The starting design was a 91-residue helical minibinder, modelled against a PucR family transcriptional regulator from Streptomyces. Every structure and outcome described here was computed, so all statements about binding are predictions rather than measurements.

Target sequence: MDQGDAARRVRLVREALVLVAASAEEQRAWVSRAGVGTDEIALMFDDVLRLGDGLVPGLQAIDAVFAGMTADRTVDHWSVAALAEDEGWERARLLAREILGRQRSCAGASWPFAQFPAPLGKLT

Starting binder sequence: QIVTVEYELKMVAKQINAAAASPDFSAEKAARKAKEYLEKSGVLESEANRETLKRRIRELIERNKELNKLFPEDGYYKNVAEALEALLKIL

Predicted starting complex, target first:
Amino acid sequence: MDQGDAARRVRLVREALVLVAASAEEQRAWVSRAGVGTDEIALMFDDVLRLGDGLVPGLQAIDAVFAGMTADRTVDHWSVAALAEDEGWERARLLAREILGRQRSCAGASWPFAQFPAPLGKLT
Amino acid sequence: QIVTVEYELKMVAKQINAAAASPDFSAEKAARKAKEYLEKSGVLESEANRETLKRRIRELIERNKELNKLFPEDGYYKNVAEALEALLKIL
């Protein structure tokens, strides 16, 4: 794997992590703007999970959170309201922020006005 | 329990992603297993849910084809797209 390929993998993983790390309000705005359900956030993470192997540690913990939410049918984890209320969403968010913060100190800082990625199938 | 397109799409995606990483991958087998799951879930009984699910599967097919163009080395994304295409044909 050359340096350009590794850099591209890391960039795609980080773009998905920025979306997972976003506040519930930002996530709600994003799903509304993109015309998708909340599950798209987890599906975009699934898309890049394999790309982070050997490059971005910690992704498996987020995968486990989303897997647990998917396996638990007693609660609707994928409603828009769940973004703000669900323990799984909050845990995934905190884990993503931890990964993103390791590369640069962002302790105590609010998230910047980041441009969130569009779903790959929705790029027109 | 909860039966929504969002839950069932996520379940199908995880099933197919796992199958696509397996050395004994078969797109036909993965598709039939996913269809069996969807039938047991009850999501296919609603025409609106069936059509929404098909649309979302087409979107997943396209993004896995795009990822395969970028990262073709091990054929993983090609396998995912093939299984999803096979599923779409039997829904």
């Amino acid at each position: 794997m050359d340096q350009g390929d590794a850099a591209r993998r890391v960039r795609l993983v980080r773009e998905a992590l920025v979306l997972v790390a976003a506040s519930a309000e930002e996530q709600r705005a994003w799903v509304s703007r993109a015309g998708v359900g909340t599950d798209e956030i987890a599906l975009m993470f699934d898309d890049v999970l394999r790309l982070g192997d050997g490059l971005v540690p910690g992704l498996q913990a987020i995968d486990a959170v989303f897997a647990g939410m998917t396996a638990d049918r007693t609660v609707d984890h994928w409603s828009v309201a769940a973004l703000a209320e669900d323990e799984g969403w909050e845990r995934a968010r905190l884990l993503a922020r931890e990964i993103l913060g390791r590369q640069r100190s962002c302790a105590g800082a609010s998230w910047p006005f980041a441009q969130f990625p569009a779903p790959l199938g929705k790029l027109t | 329990q909860i039966v929504t397109v969002e839950y069932e799409l996520k379940m199908v995606a995880k099933q197919i992603n796992a199958a696509a990483a397996s050395p004994d991958f078969s797109a036909e087998k993965a598709a039939r297993k996913a269809k069996e799951y969807l039938e047991k879930s009850g999501v296919l009984e609603s025409e609106a849910n069936r059509e929404t699910l098909k649309r979302r599967i087409r979107e997943l097919i396209e993004r896995n084809k795009e990822l395969n163009k970028l990262f073709p080395e091990d054929g993983y994304y090609k396998n995912v797209a093939e299984a999803l295409e096979a599923l779409l044909k039997i829904l």

The binder laid its first and third helices against an acidic stretch of the target. From helix 1, K10 and K14 paired with target D46, while from helix 3, R56 and R63 reached target D39, E40 and D47. On one flank, the binder's N-terminus and Y7 met the target loop around R73. On the other, F71, in the loop after helix 3, rested against target R8, R9, L12 and L51.

The first round combined F71Y with Y76Q in helix 4, and the predicted effect was strongly negative. F71 had occupied the patch around target L12 and L51, and Y76 had lain against target R50. The variant could not be placed reliably on the target. Burying a new hydroxyl or losing an aromatic ring could each have been costly, but their effects were not separated. The starting design remained the current lead.

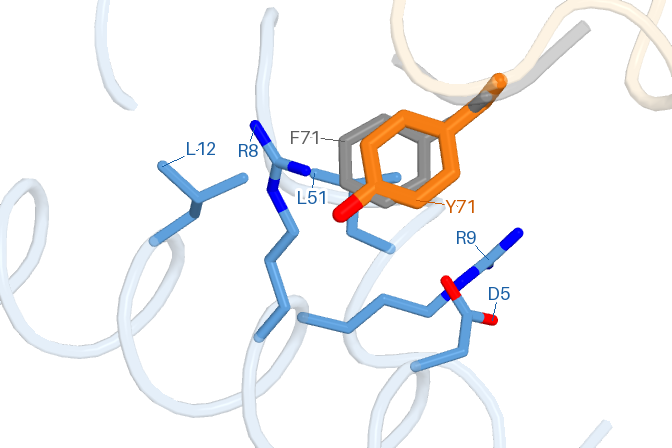
F71Y is shown beside target D5, R8, R9, L12 and L51, with the old side chain gray, the new one orange and target residues blue. These views use one predicted model apiece and draw its polar contacts as dashes; only those that persist from model to model count as bonds in the text.

D74Q, in the loop after helix 3, was predicted to be harmless. The aspartate had formed a salt bridge with target R50, which the neutral glutamine only grazed. That ion pair apparently contributed little, as is common when water competes for the charges. With nothing gained, the substitution was not kept.

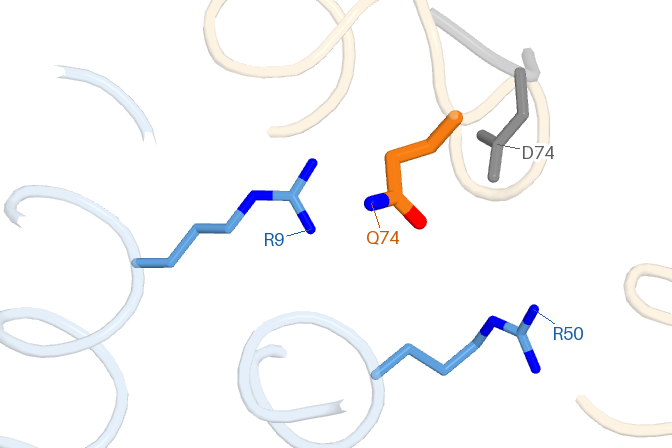
D74Q is shown with target R9 and R50.

With L67I in helix 3, predicted affinity was essentially unchanged. Isoleucine preserved the leucine's contacts with target D47 and L120 and also reached L51, amid small rearrangements elsewhere. The site seemed to accept either branching pattern in a hydrophobic side chain of this size, and the current lead retained leucine.

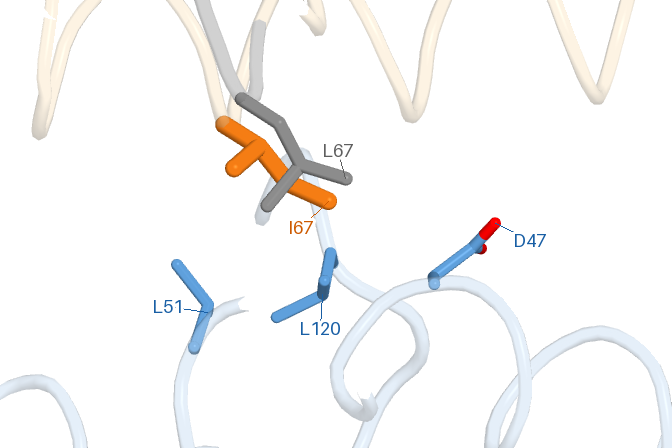
L67I is shown with target D47, L51 and L120.

R63I, also in helix 3, was predicted to be very harmful. The arginine had bridged target E40 and D47, donated a hydrogen bond to the backbone of L43 and leaned on L120. Isoleucine offered neither the charge nor the hydrogen-bond donors for this role, which probably explained why no dependable binding arrangement emerged. Arginine stayed.

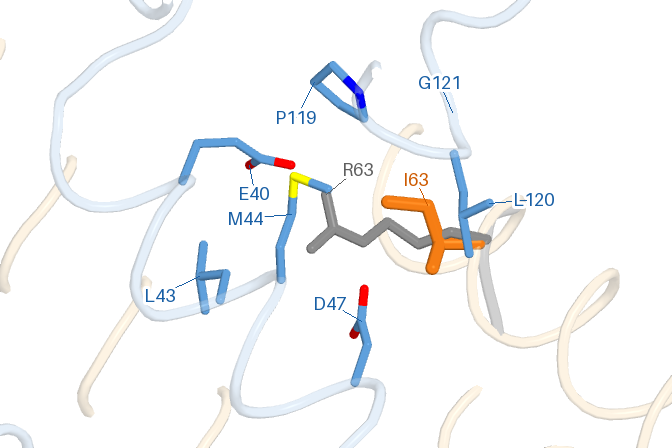
R63I is laid onto the earlier design's pose, near target E40, L43, D47 and L120.

The next round paired N17H in helix 1 with E66M in helix 3, and predicted affinity increased. Where the asparagine had only brushed target D46, histidine settled against D46 and D47 and hydrogen-bonded to the latter. Binder position 66 went from a glancing contact with target L120 to no lasting contact, and binder K14 lost its salt bridge to target D63. The histidine offered the more visible explanation, although neither substitution was tested alone. Both were carried forward in the current lead.

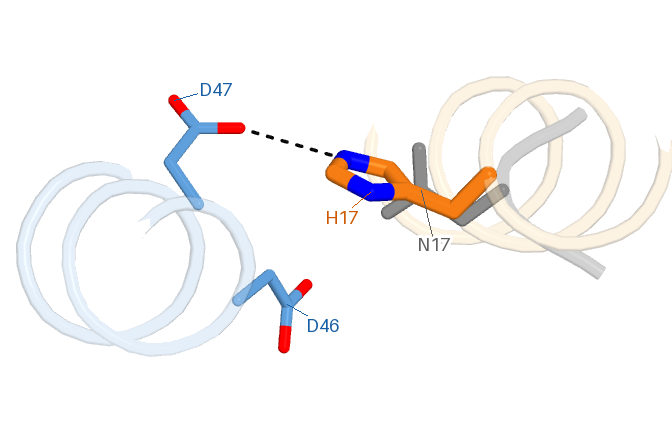
N17H is shown with target D46 and D47.

E73Q, in the loop after helix 3, scored level with the current lead and was not adopted. The glutamate had paired with target R9 while lying close to the like-charged D5, and glutamine made little contact with either. Removing an attraction together with a repulsion may have left the balance unchanged.

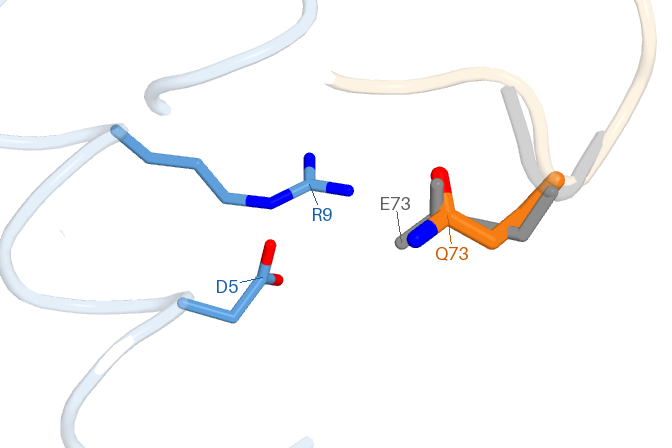
E73Q is shown with target D5 and R9.

E62T and R63V, made together in helix 3, scored far below the current lead and were dropped. Binder position 62 had no persistent target contact in either form. Valine at 63 touched target D47 and L120 but could not reproduce the arginine's salt bridges to E40 and D47. Given the earlier result with R63I alone, the lost charge pairing was the likelier cause.

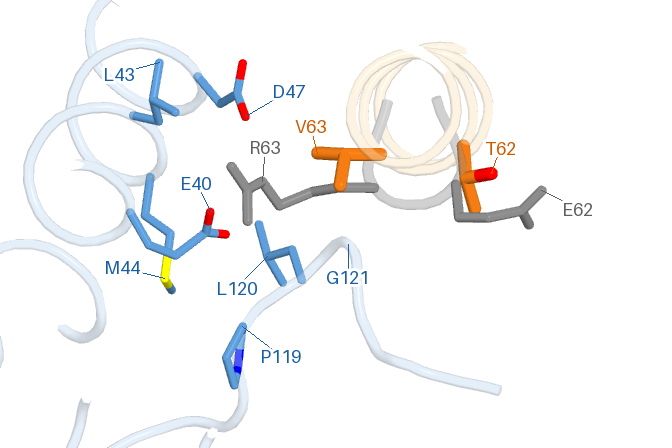
R63V and E62T are shown with target residues including E40, M44, D47 and L120.

When L9Q in helix 1 was combined with F71V, predicted affinity decreased sharply. The leucine had rested on target L43, which glutamine scarcely reached. The phenylalanine ring had spanned target D5, R8, R9, L12 and L51, whereas valine met only L51. Both substitutions gave up nonpolar packing, so either could have contributed, and neither was kept.

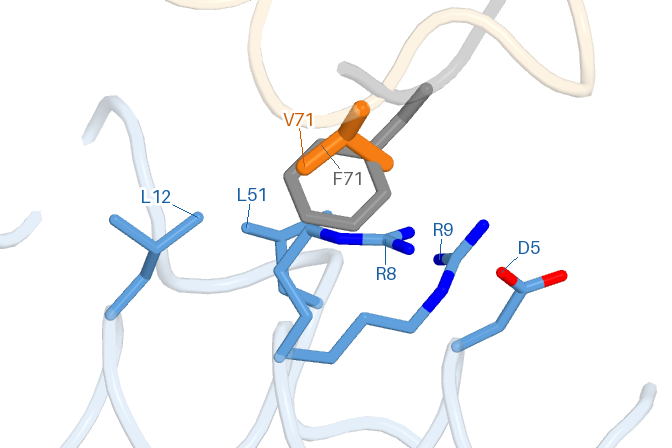
F71V is shown with target D5, R8, R9, L12 and L51.

The predicted effect of R56L in helix 3 was strongly negative. Arginine had formed salt bridges with the neighbouring target carboxylates D39 and E40, while leucine found no stable partner. As at binder position 63, a shorter hydrocarbon appeared to be a poor replacement for a long cation facing an acidic surface. The current lead stood.

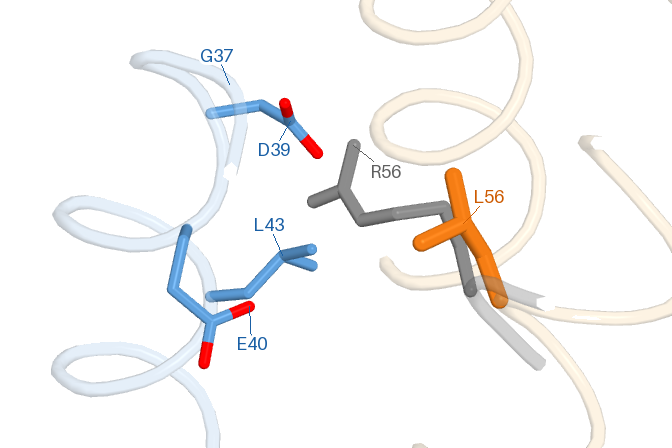
R56L is shown with target G37, D39, E40 and L43.

Q1Y, at the binder's N-terminus, scored below the current lead and was set aside. Glutamine and tyrosine both lay against target R73. Aromatic rings can stack favorably with arginine, but no such benefit was evident here, and the contacts did not explain the decline.

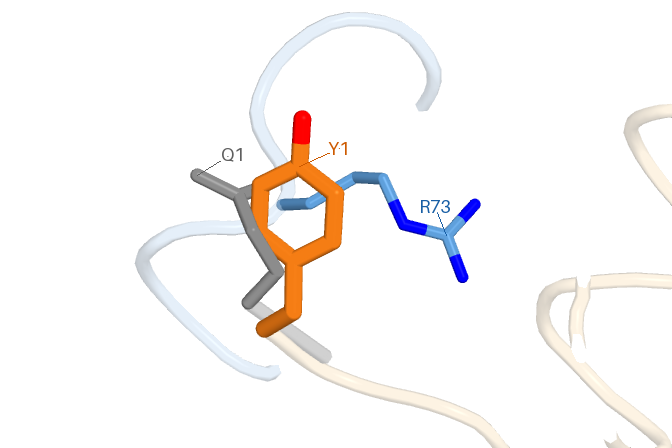
Q1Y is shown with target R73.

At the adjacent position, I2Q was predicted to be harmful. Isoleucine had nestled against target R73 and D76 while its backbone hydrogen-bonded to R73. Glutamine kept only the contact with D76. Since both residues have the same backbone groups, the branched side chain had perhaps helped hold the terminus in position for those bonds. Isoleucine was retained.

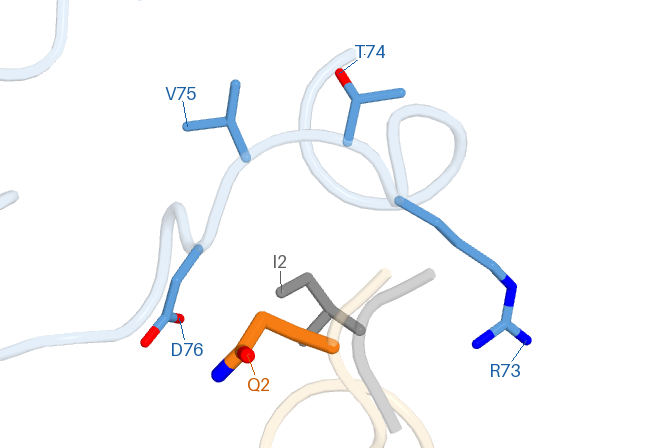
I2Q is shown with target R73, T74, V75 and D76.

N64F in helix 3 brought a large decrease in predicted affinity. Asparagine had sat just at the edge of target D47. Phenylalanine pressed against that residue, and binder L67 lost its own contact with it. Although binder K14 regained salt bridges to target D46 and D63, a bulky nonpolar ring may have crowded the D47 carboxylate and shielded it from water. The substitution was rejected.

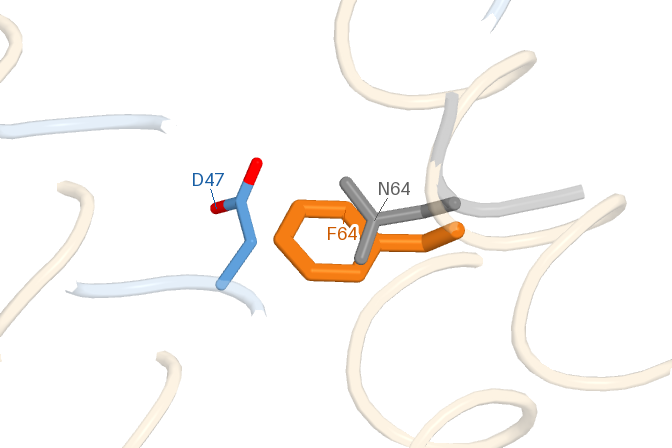
N64F is shown with target D47.

M11A in helix 1 was predicted to be helpful. Methionine had lain against target T70, and alanine hardly reached it, but other binder residues gained contacts. Y7 hydrogen-bonded to the backbone of target M69, K14 recovered its salt bridge to target D63, and N64 formed a hydrogen bond with target D47, though K10 lost its packing against target L43. The smaller side chain plausibly let the binder seat itself more favorably. This variant became the current lead.

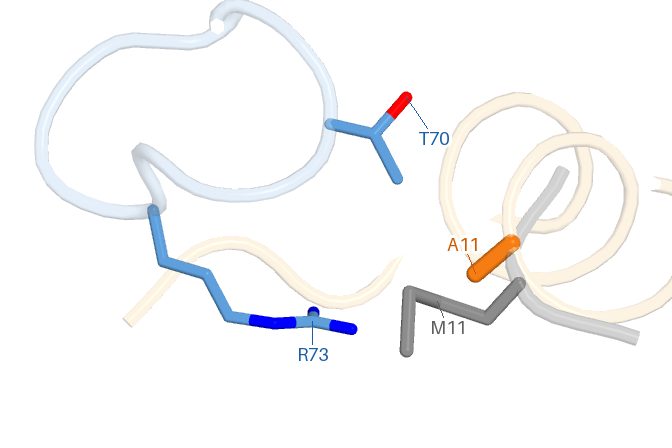
M11A is shown with target T70 and R73.

A11G and K14E, both in helix 1, were together predicted to be very harmful. Alanine had made only slight contact with target T70, whereas lysine had paired with target D63. The variant had no convincing placement on the target. Reversing the charge would be expected to repel the acidic surface, and glycine tends to destabilize helices, so the loss could not be assigned to one substitution. Both were discarded.

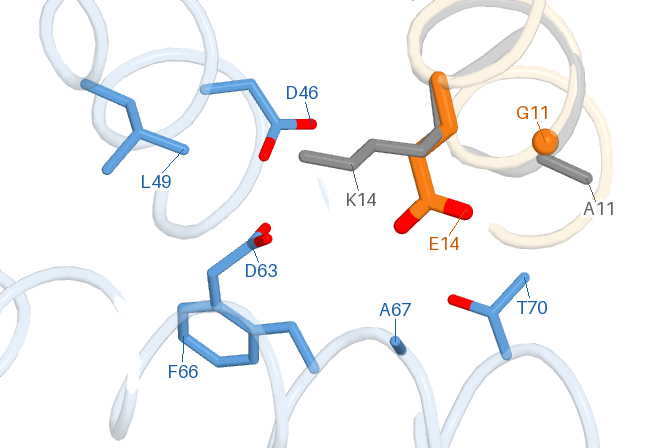
K14E and A11G are laid onto the earlier design's pose, near target D46, D63, F66 and T70.

H17D in helix 1 scored far below the current lead. Histidine had contacted target D46 and D47, with a hydrogen bond to D47. Aspartate held no lasting contact, and the binder adopted a different pose. Repulsion between the new carboxylate and the target's acidic pair was a reasonable explanation, and histidine stayed.

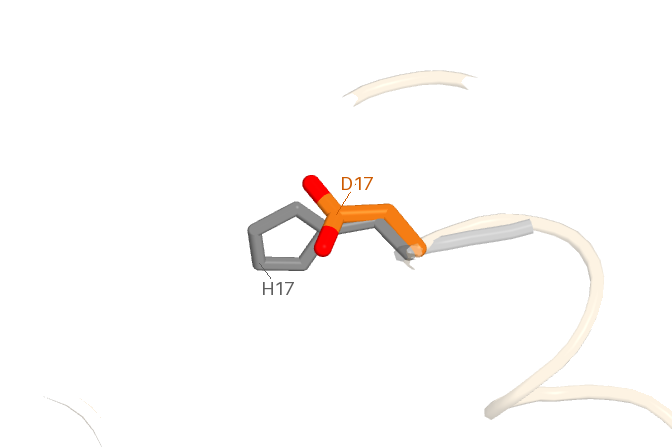
H17D is shown with the old binder laid onto the new pose, where no target residue is close enough to be drawn.

With R56H in helix 3, predicted affinity decreased. The salt bridges to target D39 and E40 disappeared, as did the packing of binder L60 against target L43. Histidine is polar, but it is shorter than arginine and mostly uncharged at neutral pH. Like leucine before it, it seemed to lack the reach and charge this site favored, and it was not kept.

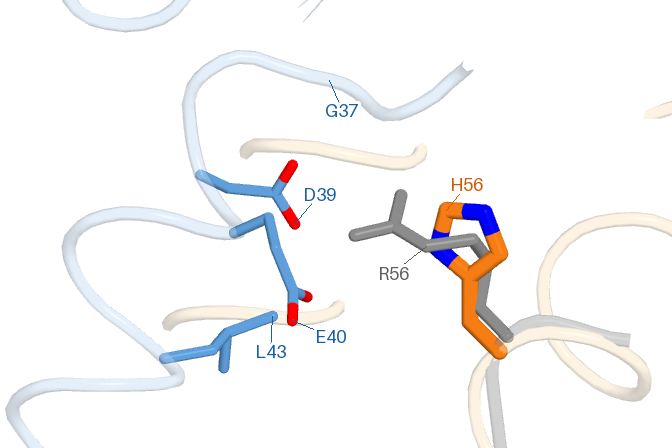
R56H is shown with target G37, D39, E40 and L43.

For N64R in helix 3, the predicted effect was strongly negative. Arginine replaced the asparagine's hydrogen bond to target D47 with a salt bridge, but binder H17 lost its hydrogen bond to that aspartate and binder R63 lost contact with target M44. Taken with N64F, this suggested that a large side chain here disturbed its neighbours even when its charge complemented the target. Asparagine was retained.

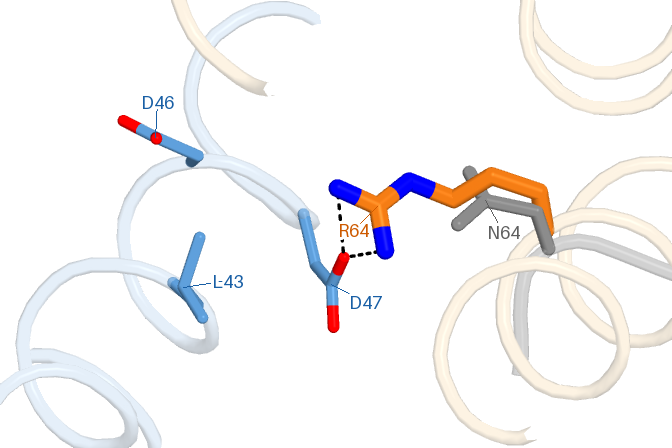
N64R is shown with target L43, D46 and D47.

E59I in helix 3 scored above the current lead. Glutamate had rested against target P119, while isoleucine only skimmed target V36 and E40, so new packing hardly accounted for the gain. The benefit may instead have come from removing a negative charge near the acidic E40. The substitution was carried forward.

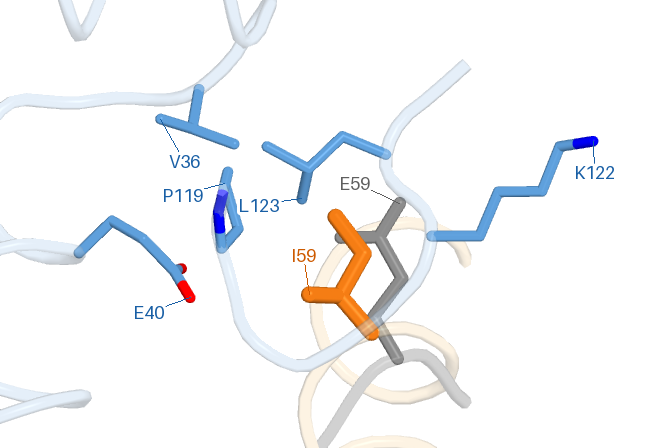
E59I is shown with target V36, E40, P119, K122 and L123.

E8L in helix 1 was predicted to be harmless. Leucine gave up the glutamate's salt bridge to target R73, and binder Y37 also lost its hydrogen bond to that arginine, while binder Y7 gained one. Either the ion pair mattered little or the rearrangement compensated for it. The current lead was left unchanged.

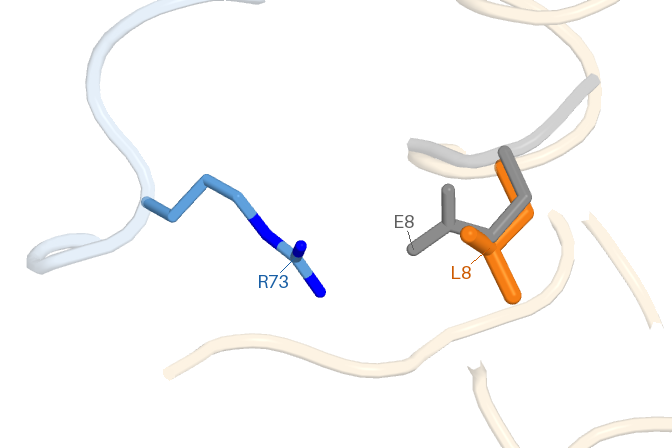
E8L is shown with target R73.

The best design overall carried M11A, N17H, E59I and E66M. It scored far above the starting design, and its interface was predicted with confidence.

Final binder sequence: QIVTVEYELKAVAKQIHAAAASPDFSAEKAARKAKEYLEKSGVLESEANRETLKRRIRILIERNKMLNKLFPEDGYYKNVAEALEALLKIL

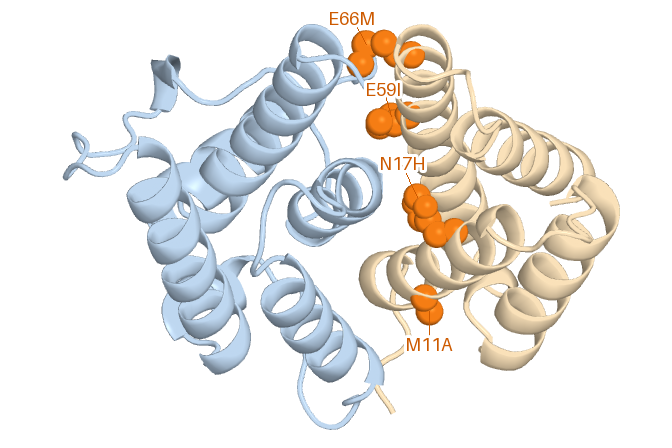
The whole final complex is shown with the target pale blue, the binder pale orange and the side chains that differ from the start as orange spheres.

Taken together, the predictions favored a binder that met the target's acidic helix with well-placed cations and hydrogen-bond donors. The clearest preferences were for arginine at binder position 56, facing target D39 and E40, and at position 63, facing target E40 and D47. Around target D47, the favored arrangement included a histidine at binder position 17 and a compact asparagine at 64. Binder K14, opposite target D63, and binder F71, on the patch around target L12 and L51, also appeared worth preserving, although each was changed only alongside another residue. Near the target's R73 loop, the predictions preferred isoleucine to glutamine at binder position 2, glutamine to tyrosine at 1, and alanine to methionine at 11. Binder Y7 and K10 were well engaged in the modelled interface but were never varied.

The predictions disfavored acidic side chains at binder positions 17 and 59, replacement of either central arginine, and bulk at position 64, even when that bulk brought a salt bridge. By contrast, the outlying ion pairs made by binder E8, E73 and D74 could each be given up with little predicted effect. Charge complementarity appeared to count most at the acidic centre of the site, provided each side chain left room for its neighbours.